Q: A phenylalanine on a loop, with charged helices nearby, marks this site on VanB, the bacterial vanillate O-demethylase oxidoreductase.

The target sequence is: MNDTDRIVRRITLNAPLPRVWRALTDSERFGIWFGARFAGPFQPGKRLRARLVPTRMDAEIARAQEAFEGMEFDIVVERMEPMRLFSFRWHPGGDPVETPESAPPDEQMTLVEFTLEQTAEGVLLTVEESGFDRVPPARRARAFADNAEGWTVQMDLVARYLAAERD

The starting 88-residue minibinder is: MLYLLAHVKVYIALEDNFKEVLGEQKEFESKKSKEELKQFFKKFYRAYMRWERSPEGEDLEKIIEENFTPEEVAIIRRVLELFEEKQQ

Here is the predicted structure of the unmutated complex.
Amino acid sequence: MNDTDRIVRRITLNAPLPRVWRALTDSERFGIWFGARFAGPFQPGKRLRARLVPTRMDAEIARAQEAFEGMEFDIVVERMEPMRLFSFRWHPGGDPVETPESAPPDEQMTLVEFTLEQTAEGVLLTVEESGFDRVPPARRARAFADNAEGWTVQMDLVARYLAAERD
Amino acid sequence: MLYLLAHVKVYIALEDNFKEVLGEQKEFESKKSKEELKQFFKKFYRAYMRWERSPEGEDLEKIIEENFTPEEVAIIRRVLELFEEKQQ
């Protein structure tokens, strides 16, 4: 196994498992912390168009995202196993001008997997992004490095979302 | 999309330099509304990030000259000069 082929990030969340599951799988809730607006609900096997919108969880990050507000990208939802696993495929770190119409072939997509485990300390959320060896070599190292740092930030954002959403 | 999160520090540094340069160029600043200046910076930042992520290392100077007025180019050059100077 190649360590540069996958990113793994973990965080323990102080929220009930069903709330963590909804934060990941309700596309409107996902978009609030992640910084996106999806064209509809997540459904296994479905391609969804998304537009970048600034995250609501951090003003500094939101300012950095504002310049790219409205940029479109697609995800292809893979698996949704209630309270356990949510996954989708996407193009990891596209160029700032990239649009769904000019996107690379789906075969170059990476897989993003969120898994949940109830523990004594809270809900352990793991995100893994894999399949970077499918990304063309010219873009691979940068996409990996950017997404590794990006997932670190996103884990903090979903934690902030859950802390703010008391119910 | 995640690349924007990886470059927040770059955004902040460029934004800070932009504000500093506007303070030096009060005549230019006075010709523009706050919204126009905001949109100018956003357009610049999009161009910068496009260049920074280019697989072949496109020529940033050419991108700027093609997409901005001469007055705007002068501002951007100062912003980039400050950015490079402060990295020392």

What kind of evidence describes the pair?

A: All structures and binding outcomes here are computed predictions, not measurements. The binder meets the target mainly through its first and third helices.

Q: Binder Glu15, in helix 1, forms a salt bridge with target Arg63. Binder Lys42, in helix 3, pairs with target Glu66 and touches Ala67. Is binding worse or better with Glu15Ser and Lys42Asp?

A: Worse than the start, by prediction. Both bridges vanish, as does binder Tyr11's hydrogen bond to the target's Arg63 backbone. Serine is uncharged, and aspartate probably suits the acidic Glu66 poorly.

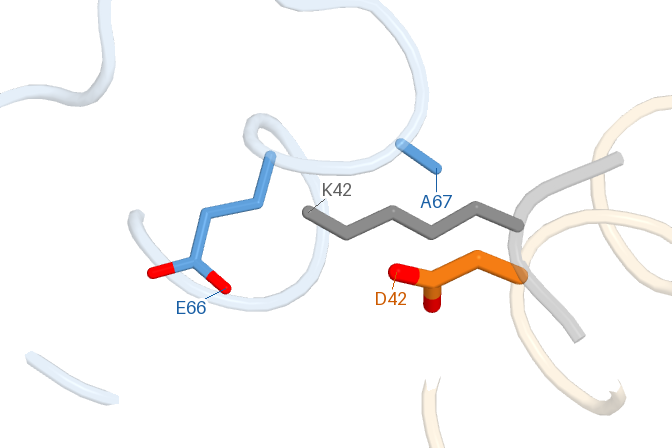
Lys42Asp beside target Glu66 and Ala67, with the old side chain gray, the new one orange and the target's residues blue. Only one of the repeated predictions is pictured each time, with dashes for its possible hydrogen bonds; only those that persist from model to model count as bonds in the text.

Q: Binder Met1 nestles among target Leu52, Met71, Phe73 and Trp90, while binder Val8 meets target Glu60 and Ile61. True or false: Met1Phe with Val8Ala would cost some binding.

A: True, the predicted loss is large. The ring trades target Leu52 and Met71 for Phe34, and alanine keeps only Ile61. A rigid ring may fit less well than flexible methionine, and alanine covers less surface.

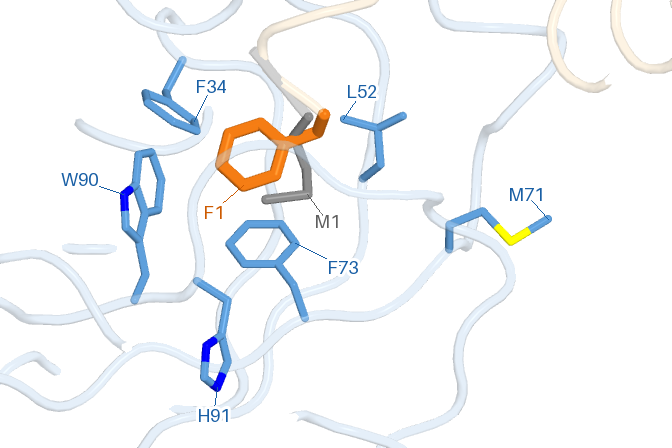
Met1Phe among target Phe34, Leu52, Met71, Phe73 and Trp90.

Q: In helix 1, Tyr3 touches target Pro96 and Asp146, and binder Tyr11 lies against target Arg63 and Ala64. Is Tyr3Ala with Tyr11Trp worth synthesizing for tighter binding?

A: No, it is expected to bind far worse. The binder cannot be placed reliably, so no contacts explain the result.

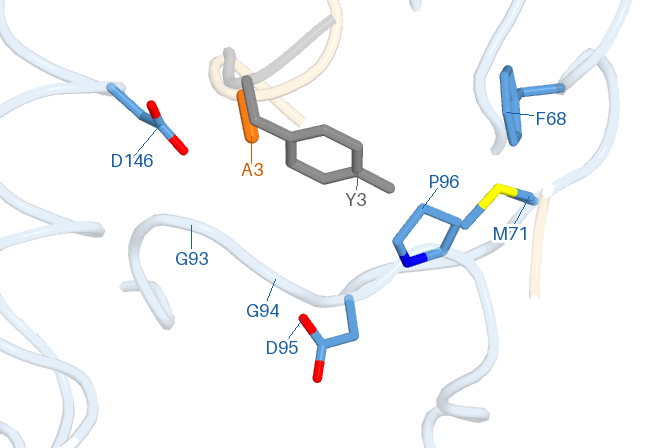
Tyr3Ala near target Phe68, Met71, Pro96 and Asp146.

Q: Binder Leu4 sits against target Leu52, Gln65 and Phe68, and binder Ile12 against target Glu60. Can you tell me whether Leu4Ile with Ile12Leu damages the interface?

A: No, predicted binding benefits, and both replacements carry forward. Ile4 adds target Ala64 and Leu12 keeps target Glu60, although binder Tyr11 loses its hydrogen bond. Different branching may improve the hydrophobic fit, but neither replacement can take sole credit.

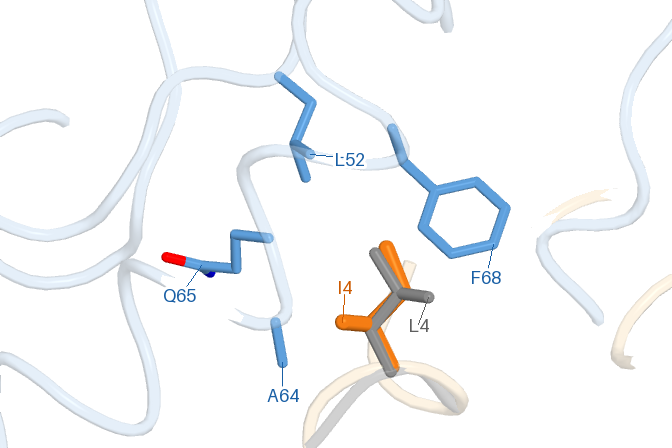
Leu4Ile among target Leu52, Ala64, Gln65 and Phe68.

Q: Binder Tyr3 now touches target Asp146. In helix 3, Arg53 forms a salt bridge with that aspartate, leans on target Arg142 and hydrogen-bonds to the Gly93 backbone. Does Tyr3Glu with Arg53Asn make a poorer binder than the best design so far?

A: Yes, a poorer one in the prediction. Glu3 still meets target Asp146, and binder His7 gains a hydrogen bond there, but Asn53 only grazes the target. Asparagine is probably too short to stand in for arginine.

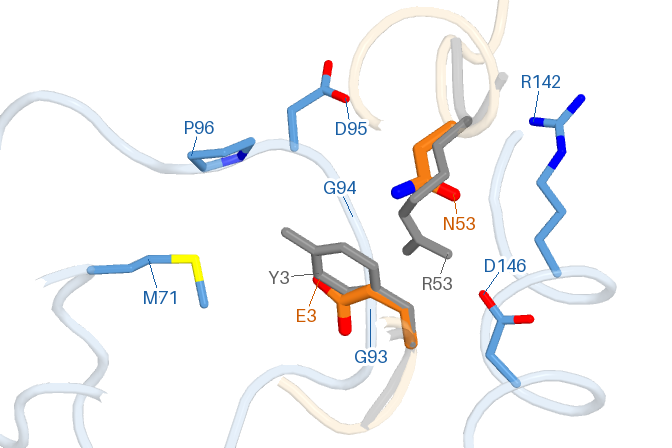
Arg53Asn and Tyr3Glu near target Gly93, Arg142 and Asp146.

Q: Binder Arg46 rests on target Ala67 and Phe68, hydrogen-bonding to the former's backbone. Is binding worse or better with Arg46Asn plus Arg53Tyr, which replaces the partner of target Asp146?

A: Worse, as modelled. Asn46 keeps the backbone bond and target Phe68 but loses its packing against Ala67. Tyr53 spreads over target Gly94, Pro96 and Arg142 and hydrogen-bonds to Asp146. That may not repay the lost packing and salt bridge.

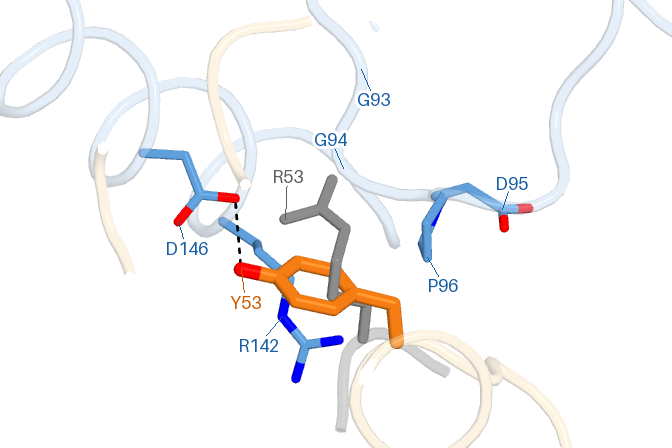
Arg53Tyr near target Gly94, Pro96, Arg142 and Asp146.

Q: Binder Leu2 is surrounded by target Phe34, Trp90, Asn147, Gly150, Trp151 and Gln154, and binder Val8 touches target Ile61. True or false: Leu2Phe with Val8Ala would cost binding.

A: True, much predicted binding is lost. Phe2 keeps the same neighbors, Ala8 merely brushes target Ala64, and binder Arg53 loses its bond to target Gly93. Crowding in the pocket or lost packing on Ile61 could be responsible.

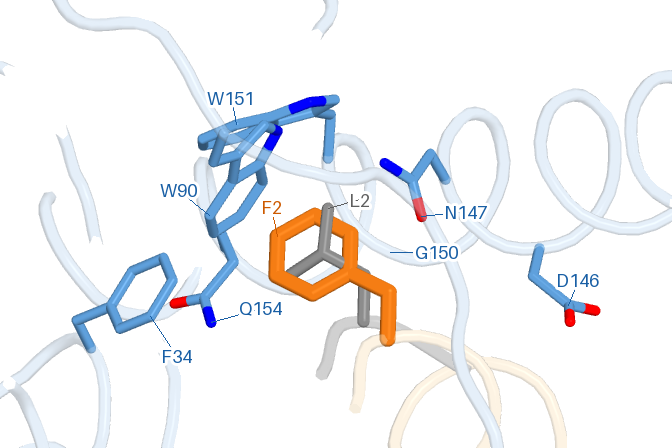
Leu2Phe among target Phe34, Trp90, Trp151 and Gln154.

Q: Binder Ile4 contacts target Leu52, Ala64, Gln65 and Phe68, while binder Arg53 still pairs with target Asp146. Is Ile4Leu with Arg53Met worth making for tighter binding?

A: No, it is predicted to bind far worse. Leu4 retains only target Phe68. Met53 lies against target Pro96 and Arg142 without arginine's polar bonds. Both losses plausibly contribute.

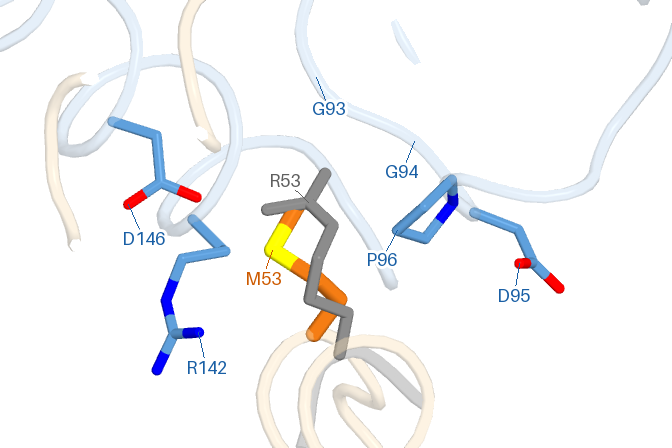
Arg53Met near target Pro96, Arg142 and Asp146.

Q: In helix 3, Tyr45 leans on target Phe68. Would Tyr45Trp damage the interface if Arg53Gln also replaces the arginine paired with target Asp146?

A: No, binding is expected to benefit, and both replacements are kept. Trp45 stays on target Phe68 and hydrogen-bonds to the Ala64 backbone. Gln53 hydrogen-bonds to target Asp146 and, through its own backbone, to Arg142. Binder Met1 loses target Leu52. The new bonds may explain the gain, though this round cannot apportion it.

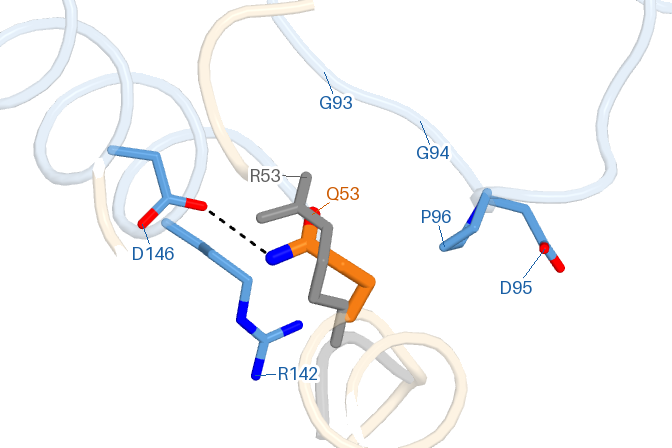
Arg53Gln near target Arg142 and Asp146.

Q: Binder Ala6 faces target Asp146 and Glu149, and binder Arg46 still holds the target's Ala67 backbone. Is the Ala6Leu and Arg46Lys variant poorer than the best design so far?

A: Yes, far poorer by prediction. Leu6 gains no partners, Lys46 keeps only target Phe68, and binder Gln53 loses its bond to target Asp146. Leucine may crowd the target helix, while lysine seems not to reproduce arginine's bonding geometry.

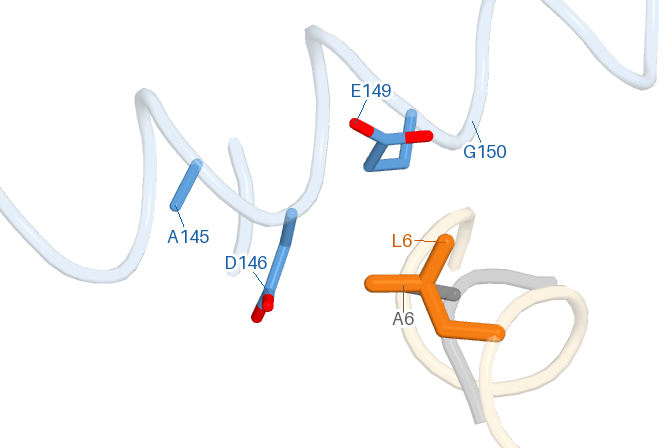
Ala6Leu against target Asp146 and Glu149.

Q: With binder Ala6 against that same helix and binder Lys42 paired with target Glu66, is binding worse or better with Ala6Tyr and Lys42Trp?

A: Far worse, as computed. No dependable bound arrangement emerges, so excess bulk and a lost charge pair are only guesses at the cause.

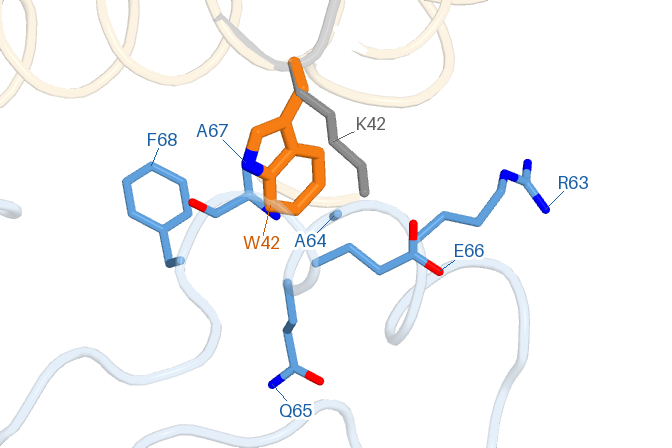
Lys42Trp near target Glu66 and Ala67, with the variant overlaid on the earlier design's pose.

Q: Binder Tyr11 covers target Arg63 and Ala64, and the backbone of binder Ser54, in a loop, bonds to target Arg142. True or false: Tyr11Arg with Ser54His would cost binding.

A: True, predicted binding falls sharply. Arg11 puts a positive charge beside target Arg63, and His54 only skims target Asp95. The salt bridges from binder Glu15, Lys38 and Lys42 disappear, suggesting that repulsion unsettles this edge.

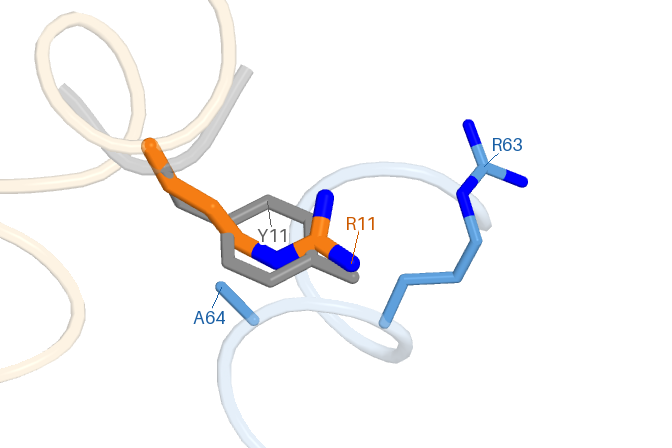
Tyr11Arg beside target Arg63 and Ala64.

Q: Binder Tyr3 now touches target Met71 and Asp146, and binder Ile4 meets target Ala64, Gln65 and Phe68. Is Tyr3Leu with Ile4Val worth synthesizing for a tighter hold?

A: No, its modelled binding is worse. Leu3 touches target Gly94 instead, while Val4 keeps the same partners. The smaller side chains may fill the space less completely.

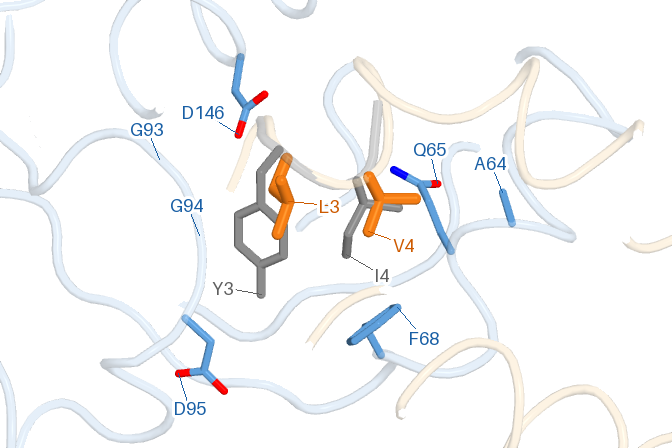
Ile4Val and Tyr3Leu near target Ala64, Phe68, Gly94 and Asp146.

Q: Take the binder's Tyr3, on target Met71 and Asp146, and its Tyr11, on target Arg63 and Ala64. Does Tyr3Glu with Tyr11Phe damage the interface?

A: No, predicted binding holds about level, so the best design so far stays. Glu3 touches target Pro96 and Asp146, Phe11 keeps tyrosine's partners, and binder Met1 regains target Leu52. Neither the ring at position 3 nor the hydroxyl at 11 appears essential.

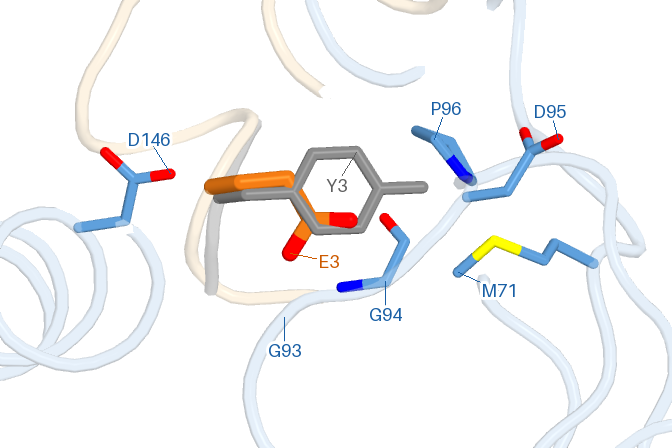
Tyr3Glu near target Met71, Pro96 and Asp146.

Q: Binder Glu15 and Lys42 pair with target Arg63 and Glu66, respectively. Do Glu15Gln and Lys42Gln make a poorer binder?

A: Yes, a far poorer one in the prediction. Both glutamines hardly reach the target, and binder Lys38 also loses its bridge to target Glu66. As in the first round, complementary charge seems to matter, though the two positions are never changed separately.

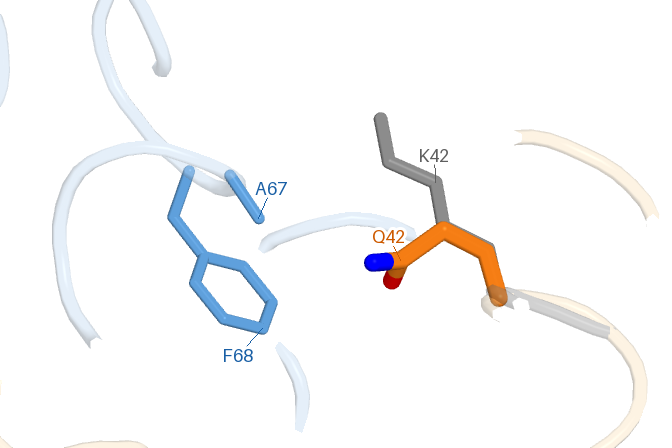
Lys42Gln near target Ala67 and Phe68, with the old binder overlaid on the new pose.

Q: Which design comes out best overall?

A: The one carrying Leu4Ile, Ile12Leu, Tyr45Trp and Arg53Gln. Its predicted binding is far better than the start's, and its interface is modelled with confidence.

Its sequence is: MLYILAHVKVYLALEDNFKEVLGEQKEFESKKSKEELKQFFKKFWRAYMRWEQSPEGEDLEKIIEENFTPEEVAIIRRVLELFEEKQQ

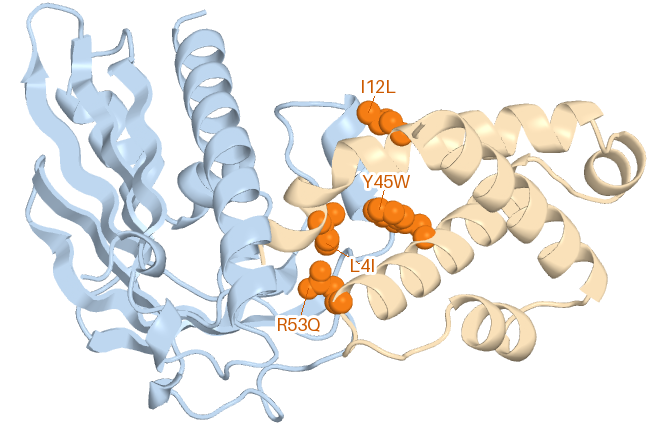
The final complex, with the target pale blue, the binder pale orange and side chains that differ from the start as orange spheres.

Q: What does this target want from a binder?

A: The predictions favor a hydrophobic face along the binder's N-terminus and first helix: Met1 on target Met71 and Phe73, Leu2 in the aromatic pocket, Ile4 by target Phe68, a small Ala6, Val8 on target Ile61 and Leu12 on target Glu60. Target Arg63 is suited by tyrosine or phenylalanine at binder position 11 and glutamate at 15.

On helix 3, they favor Lys38 and Lys42 opposite target Glu66, Trp45 and Arg46 covering target Phe68 while bonding to nearby backbone, and Gln53 reaching target Asp146.

They argue against phenylalanine at binder positions 1 and 2, bulk at 6, smaller side chains at 4 and 8, positive charge at 11, and removing the charges at 15 and 42. Because the replacements come in pairs, each single-position preference remains an inference.